# Antibody Fv design against ApaG

The target is the Co2+/Mg2+ efflux protein ApaG from Saccharibacter.

Target sequence: MKAPPCYTATTHDVVVSVRTFWLEEHSTPEESQYAWLYHVVIDNGSSENLQLLSRSWTTLDANGQREDTQGLGVVGEQPFIAAKGQYQYTSGAELKTPTGFMKGLFHMIAPDSRQHFDITIPTVSLDSPHHGGLIH

Starting Fv, numbered sequentially along each chain (heavy H:, light L:, target residues unprefixed): VH: EVQLVESGPGLVQPSQSLSITCTVSGFSLTSYFIHWVRQSPGKGLEWLGVIDTFDITYYNAAFISRLSITKDNSKSQVFFKMNSLQPNDTAVYYCDRRRIVNRVTDYWGQGTLVTVSA VL: DVLMTQSPLSLPVSLGDQASISCRSSQTLLNDDGNLYVEWYLQKPGQSPKLLIYKVSNRYYGVPDRFSGSGSGTDFTLKISRVEAEDLGVYYCFQRFNPRGTFGGGTKLEIK

Folding the sequences together gives this model.
Amino acid sequence: MKAPPCYTATTHDVVVSVRTFWLEEHSTPEESQYAWLYHVVIDNGSSENLQLLSRSWTTLDANGQREDTQGLGVVGEQPFIAAKGQYQYTSGAELKTPTGFMKGLFHMIAPDSRQHFDITIPTVSLDSPHHGGLIH
Amino acid sequence: EVQLVESGPGLVQPSQSLSITCTVSGFSLTSYFIHWVRQSPGKGLEWLGVIDTFDITYYNAAFISRLSITKDNSKSQVFFKMNSLQPNDTAVYYCDRRRIVNRVTDYWGQGTLVTVSA
Amino acid sequence: DVLMTQSPLSLPVSLGDQASISCRSSQTLLNDDGNLYVEWYLQKPGQSPKLLIYKVSNRYYGVPDRFSGSGSGTDFTLKISRVEAEDLGVYYCFQRFNPRGTFGGGTKLEIK
């Protein structure tokens, strides 16, 4: 069984890992609807407690169409991630093309020092079995 | 055919624990989230919690201290446990399926009545 | 936490009438993708709720076009352009704030 793709980025001893999973049951290629599950692991390797405040995402589809989003927290929370601790969440992404990319930032604060950090979310390739090209 | 079937004890004594098994068919627990919802005569529908495809759980704050949701993907089963039941926990308990994209709840179980004796 | 207030609690109608059901949330909850997730359900006696509308205004598969949803911010409306006998029952709104959510208290649509 093939392991899902895993992408990582490190910022200030914080490691963000993303795994992607193609969702055939949620996709309708004949209507240009392609869906993925993504699973995020945030490892706080620092000595400071952190709080995730907000997130920004950019998606780029195979046609060059870009979408930017920003929202408070993740999955309805602004979690505290203890020093040397871990946080995980799962969400979905949708594109109008069978391939594309997703990247972003977590905006975090260290409550004790009141310092703000932008933590890189790795650039993620969203790939599907339908990657043979666009149908037009 | 997509189905969700709740199996529970029917009658529970006060202060005891409730265990309900949701058995699913026609889809994989690796591709959908499972919600738990209850419906009581006086309060209508209440959202209780969810388990995602990686066993990450989120609970209604009012229930977080006594609610546990787990699952076994290979058996197509989701397990709901709630401790310290009282008579006002009498309700029909549902499991339902949530899509990841568009986040719709597209299928509900038929529900199981749990009565907590007065 | 977030409350969803439905009105009216009971809505008596004649068959063929237009019906309108209101739902108000105590605060706007944009999800982590920037979208607003408000759903409407119909529950008939002895049955589980069935999805009618998702993401404020999208009809679910198989839902007749006499049902429409609208709204923004904190105020949401379900309309039925011509009520049929099969539309009778209790309607619930639900606001999703992934992964959590809150139901409204319900509106009973019934023949006057």

All structures here, and all verdicts on binding, come from computation rather than measurement.

## The heavy-chain loops and CDR-L1

The starting design is the first reference. Its H:Ser31 makes a backbone hydrogen bond to His26, and H:Ile56 rests against Gln88 and Tyr89. Is H:S31T/H:I56Y worth pursuing?

No, it is predicted to bind worse. H:Thr31 keeps its backbone bond, reaches Leu23 and hydrogen-bonds to Glu25, but H:Tyr56 loses Tyr89. The larger ring may fit this strand less well than isoleucine.

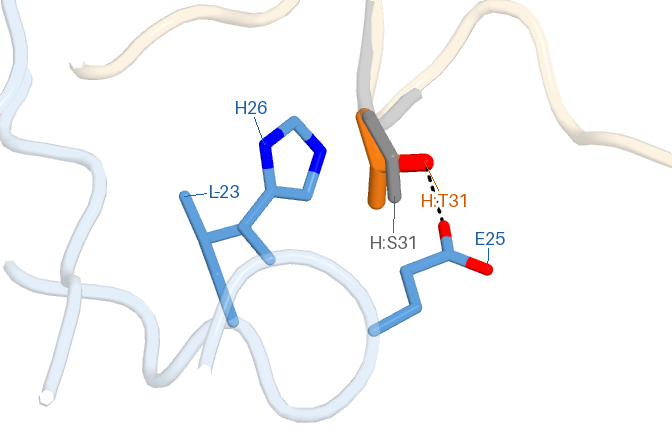
H:S31T beside Leu23, Glu25 and His26, with the old side chain gray, the new one orange and target residues blue. In every panel, a dashed line is a polar contact in that particular model; a bond that most other predictions lack is treated as absent in the text.

H:S31Y/H:Y32D/L:D32M/L:R100N again changes H:Ser31, along with H:Tyr32, which lies against Glu25 and His26. L:Asp32 forms a salt bridge with Arg55 and a hydrogen bond to the Val75 backbone, while L:Arg100 pairs with Glu77. Is the effect enhancing, neutral or detrimental?

Strongly detrimental in the prediction, with no reliable binding mode. Removing both salt bridges and placing an acid near Glu25 could each contribute.

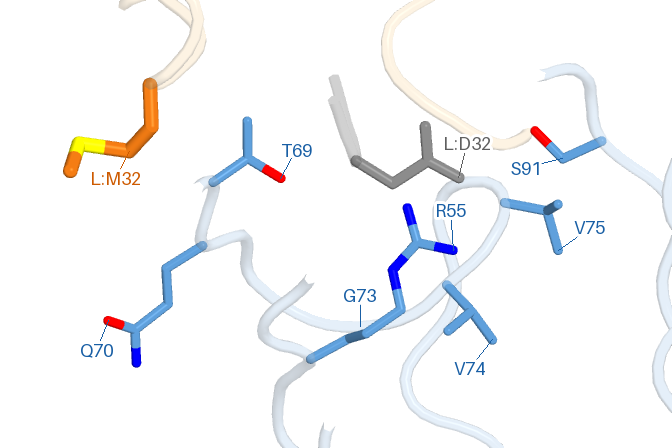
L:D32M, laid onto the reference pose, near Arg55, Val74 and Val75.

H:Phe54 sits against Phe21, His39 and Thr90, and H:Arg99 against His26. Would H:F54L/H:R99S give a stronger or weaker binder?

Weaker, as modelled. H:Leu54 loses Thr90, H:Ser99 only grazes His26, and the binder shifts, trading several other contacts. The smaller side chains probably fill their sites less well.

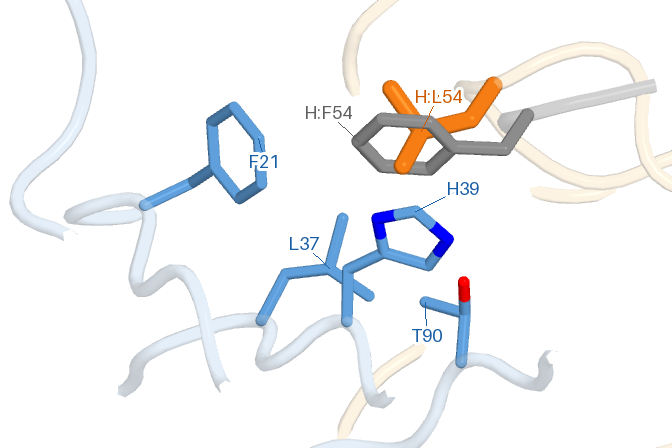
H:F54L among Phe21, Leu37, His39 and Thr90.

H:Thr53 only brushes Leu37 and Thr90, while L:Asp32 holds Arg55 and Val75. Is H:T53L/L:D32Q an improvement on the reference?

No, it is a large predicted step backward, and its placement is uncertain. Glutamine can hydrogen-bond but has no charge to offer Arg55, and leucine may crowd its site.

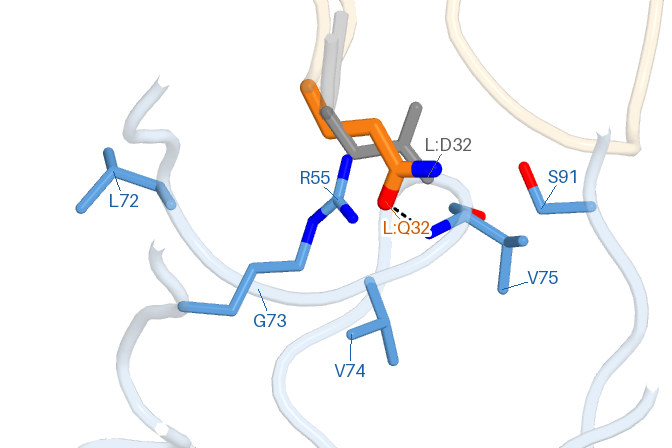
L:D32Q near Arg55, Gly73, Val74 and Val75.

## Around Thr90 and His26

H:Asp52 hydrogen-bonds to Thr90, beside the patch covered by H:Phe54. Suppose a colleague asks you to check H:D52H/H:F54M: is it a better binder than the reference?

No, it is computed to be poorer. H:His52 preserves the hydrogen bond, but H:Met54 loses Phe21. Elsewhere, H:Phe33 leaves Thr90, H:Val101 leaves Glu94, and the Arg55 salt bridge disappears. As with leucine, the missing aromatic ring may matter.

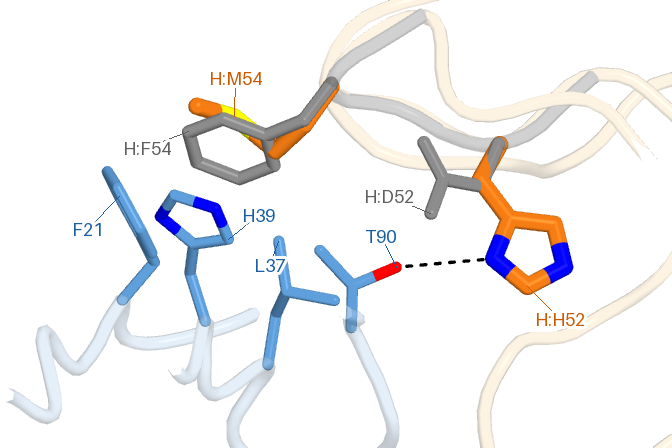
H:F54M and H:D52H with Phe21, Leu37, His39 and Thr90.

H:Y32L/H:T53H/H:R99H/L:D32Y alters the His26 partners H:Tyr32 and H:Arg99, the lightly engaged H:Thr53, and the acid facing Arg55. Does it merit pursuit?

No, predicted binding is far worse, and no dependable pose emerges. Losing the acid is again a suspect, though any of the substitutions could be responsible.

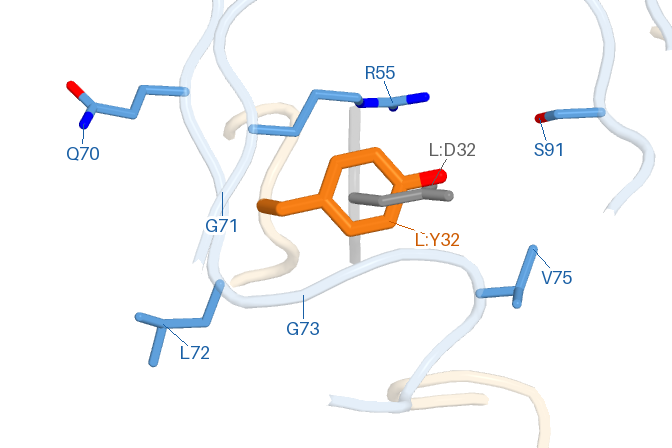
L:D32Y, laid onto the reference pose, near Arg55, Leu72 and Val75.

H:Asp52 bonds to Thr90, and H:Arg103 just reaches Ser91. How would you classify the effect of H:D52Y/H:R103T on affinity?

It is predicted to be severely detrimental, leaving the complex poorly defined. Tyrosine may be too large for a site where aspartate and histidine both make the hydrogen bond, but the other substitution is not ruled out.

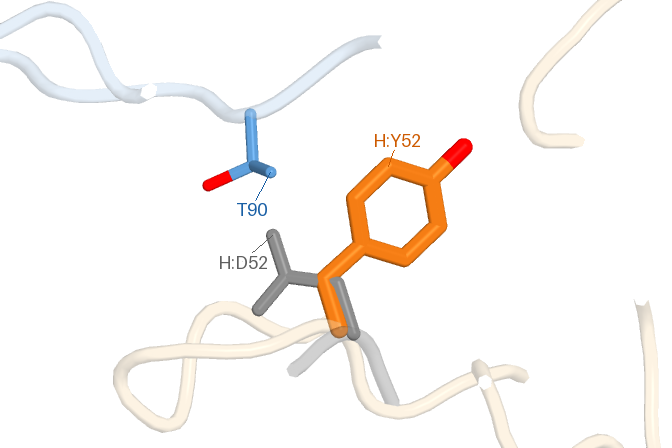
H:D52Y next to Thr90.

H:T30K/H:Y32K/H:F54L/H:R99H replaces H:Thr30, which skims Leu37, together with H:Tyr32 and H:Arg99 at the Glu25–His26 helix and H:Phe54 at Phe21. Is the result stronger or weaker?

Much weaker by prediction, with no trustworthy docking. Giving up two aromatic rings plausibly removes too much packing surface, although their share of the loss is unknown.

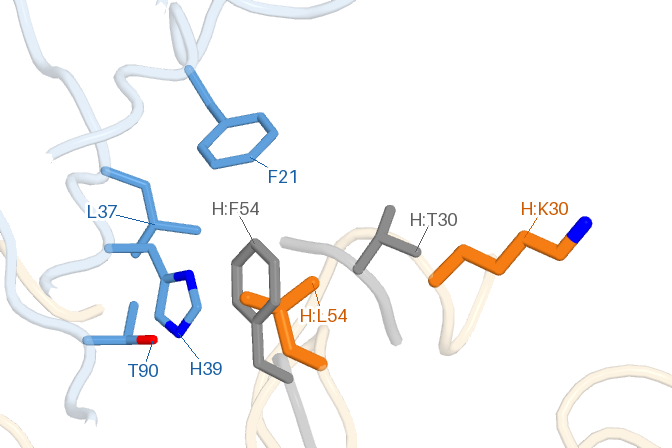
H:F54L and H:T30K with Phe21, Leu37, His39 and Thr90.

## CDR-H3 and the light-chain loops

H:Val101 contacts Ala35 and Glu94, and L:Asn98 shares a backbone hydrogen bond with Gly76. Does H:V101I/L:N98T improve on the reference?

Yes, it is a predicted improvement and becomes the new reference. H:Ile101 keeps both contacts and adds His26, Gly92 and Ala93, whereas L:Thr98 loses its bond. H:Thr53 and H:Phe54 settle against Leu37, and L:Asp32 gains a backbone bond to Gly71, though H:Ser31 loses its own to His26. Isoleucine's extra carbon probably fills spare room, but neither substitution is tested alone.

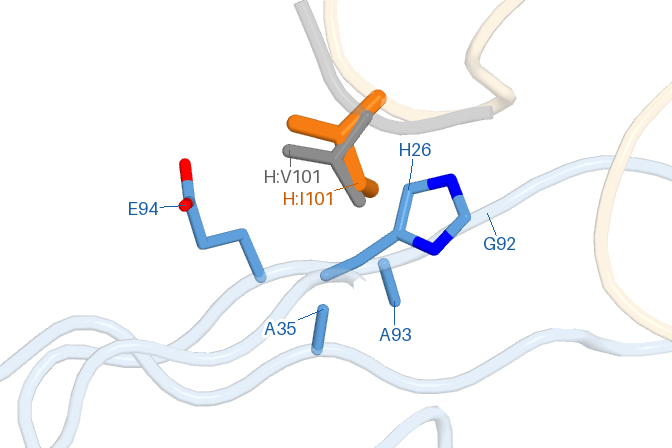
H:V101I among His26, Ala35, Gly92, Ala93 and Glu94.

H:T53S/H:Y58L/H:I101Y/L:D32E changes that isoleucine, H:Thr53 on Leu37, H:Tyr58 at the fringe of Glu77 and Tyr87, and L:Asp32 between Arg55 and the Gly71–Val75 stretch. Asked for a second opinion, would you call it the better binder?

No, it is predicted to be far poorer and cannot be placed with confidence. Glutamate retains the charge, so the cause may be its extra length, the bulk of H:Tyr101, or the other changes.

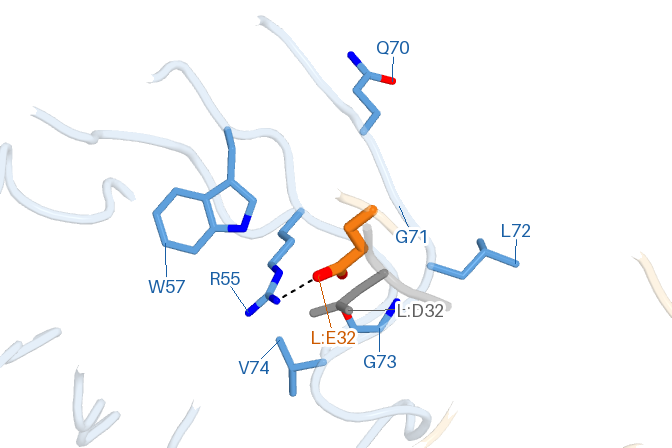
L:D32E near Arg55, Trp57, Gly71 and Val74.

H:Ile100 lies against Leu23 and Leu37 with a backbone bond to His26, while L:Phe97 grazes Val75 and Gly76. Is H:I100Y/L:F97T worth taking further?

No, modelled binding is far worse. H:Tyr100 keeps Leu37, contacts Gly92 and hydrogen-bonds to Ser91, but loses Leu23 and the His26 bond. H:Ile101 loses Gly92 and H:Phe54 loses Leu37, while L:Thr97 stays marginal. The large ring seems to disturb its neighbours' packing.

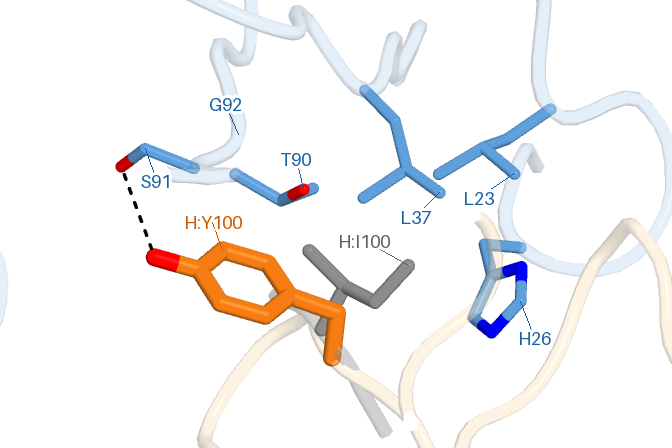
H:I100Y among Leu23, His26, Leu37, Ser91 and Gly92.

H:T53A/L:N31K/L:F97L/L:R100P affects H:Thr53 on Leu37, the salt bridge from L:Arg100 to Glu77, and L:Asn31 and L:Phe97, both loosely near Gly76. Would you expect it to enhance, preserve or harm affinity?

The prediction is for serious harm. L:Pro100 makes no lasting contact, H:Ala53 draws away from Leu37, and L:Lys31 and L:Leu97 remain peripheral. The backbone bonds to His26 and Gly71 go, and H:Arg103 comes close to the like-charged Arg55. Losing an attractive charge pair while gaining a repulsive one is a likely contributor.

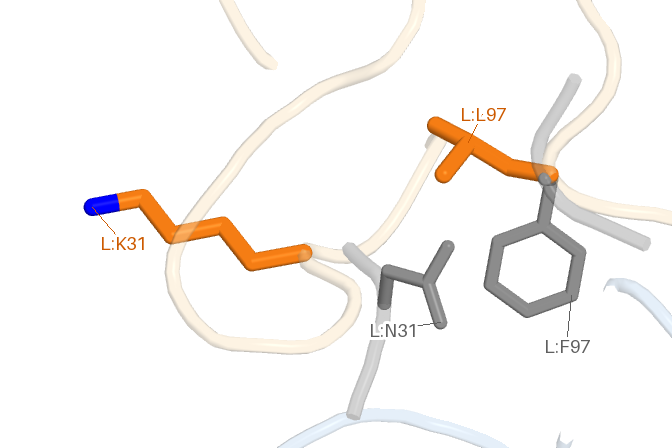
L:N31K and L:F97L, with the old binder laid onto the new pose and no target residue near enough to draw.

H:I100V/H:N102G/L:T98S/L:P99V changes H:Ile100 on Leu23 and Leu37, the unengaged H:Asn102, L:Thr98 at the edge of Val75 and Gly76, and L:Pro99 against Glu77. Does it make a stronger or weaker binder?

A stronger one, as computed, and it takes over as the reference. H:Val100 keeps Leu37 and the His26 bond while exchanging Leu23 for Ser91, and H:Gly102 stays clear of the target. L:Ser98 nestles against Gly76, and L:Val99 both packs and forms a backbone hydrogen bond with Val75. Unlike proline, valine has a backbone NH to donate, which may explain part of the gain.

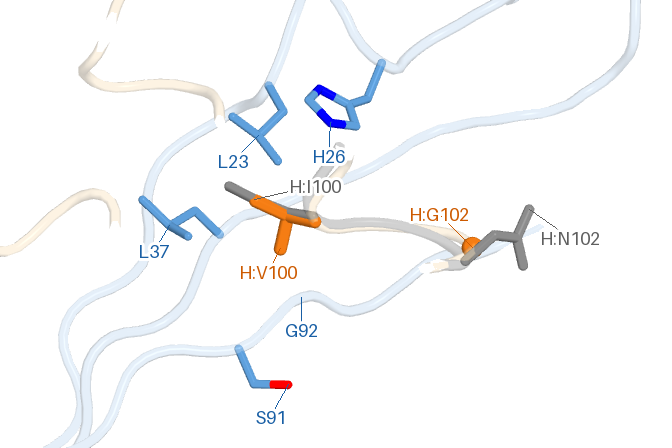
H:I100V and H:N102G with Leu23, His26, Leu37, Ser91 and Gly92.

H:Tyr32 still lies against Glu25 and His26, and H:Thr53 against Leu37. Is H:Y32F/H:T53D an advance on the reference?

No, it is a major predicted setback, without a credible pose. Burying a charge against the nonpolar Leu37 would be costly, and the tyrosine hydroxyl may also be missed.

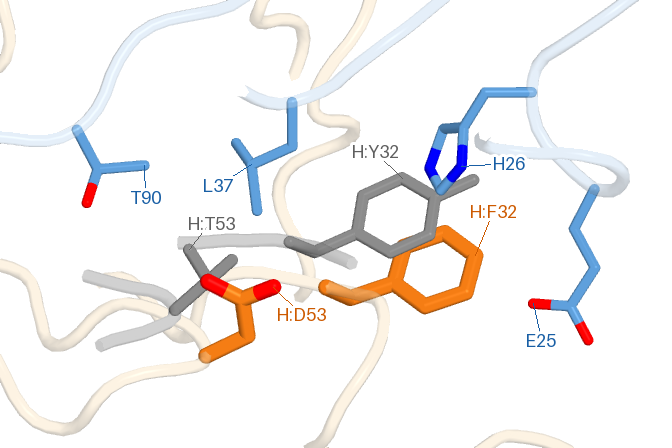
H:Y32F and H:T53D with Glu25, His26, Leu37 and Thr90.

L:Arg96 has no persistent target contact, and L:Phe97 only skims Gly76. If you were reviewing L:R96N/L:F97Q, would you rate it above the reference?

Yes, it is predicted to bind better and becomes the reference. L:Asn96 stays out of contact and L:Gln97 remains marginal, so their own contacts do not explain the result. Elsewhere, H:Ser28 and H:Ser31 engage Glu25 and L:Leu30 meets Leu72, while H:Ile101 loses Glu94. An indirect adjustment of the loops is possible.

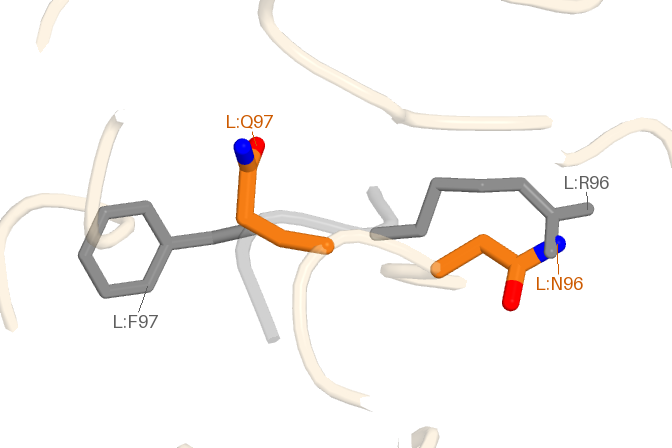
L:F97Q and L:R96N, with no target residue close enough to show.

## What ApaG wants from a binder

The best design overall carries H:I100V/H:V101I/H:N102G/L:R96N/L:F97Q/L:N98S/L:P99V. Its modelled interface is confident, and it is predicted to bind far better than the start.

Final sequence: VH: EVQLVESGPGLVQPSQSLSITCTVSGFSLTSYFIHWVRQSPGKGLEWLGVIDTFDITYYNAAFISRLSITKDNSKSQVFFKMNSLQPNDTAVYYCDRRRVIGRVTDYWGQGTLVTVSA VL: DVLMTQSPLSLPVSLGDQASISCRSSQTLLNDDGNLYVEWYLQKPGQSPKLLIYKVSNRYYGVPDRFSGSGSGTDFTLKISRVEAEDLGVYYCFQNQSVRGTFGGGTKLEIK

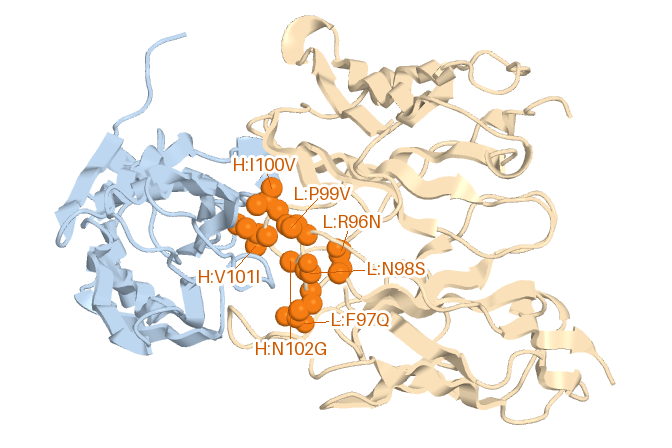
The whole final complex, with the target pale blue, the binder pale orange and the changed side chains as orange spheres.

Because every round combines substitutions, preferences at single positions are inferences. On the heavy chain, the predictions favor aromatic packing from H:Tyr32 at Glu25 and His26, H:Phe33 at Thr90, and H:Phe54 at Phe21 and His39. They also favor keeping H:Arg99 at His26, H:Asp52 bonded to Thr90, H:Thr53 at Leu37 and H:Ile56 along Gln88 and Tyr89. Branched aliphatic side chains suit CDR-H3, with H:Val100 at Leu37 and Ser91 and H:Ile101 at His26, Gly92 and Ala93.

On the light chain, they favor L:Arg100 paired with Glu77, and L:Ser98 and L:Val99 fitted against the Val75–Glu77 loop. L:Asp32 is worth keeping, as every variant replacing it fares far worse. In the final model it hydrogen-bonds to Arg55 and the Val75 and Gly76 backbone, without the earlier salt bridge.

The predictions argue against tyrosine at H:52, H:56, H:100 or H:101, an acid facing Leu37, and the loss of the aromatic rings or the Glu77 charge pair.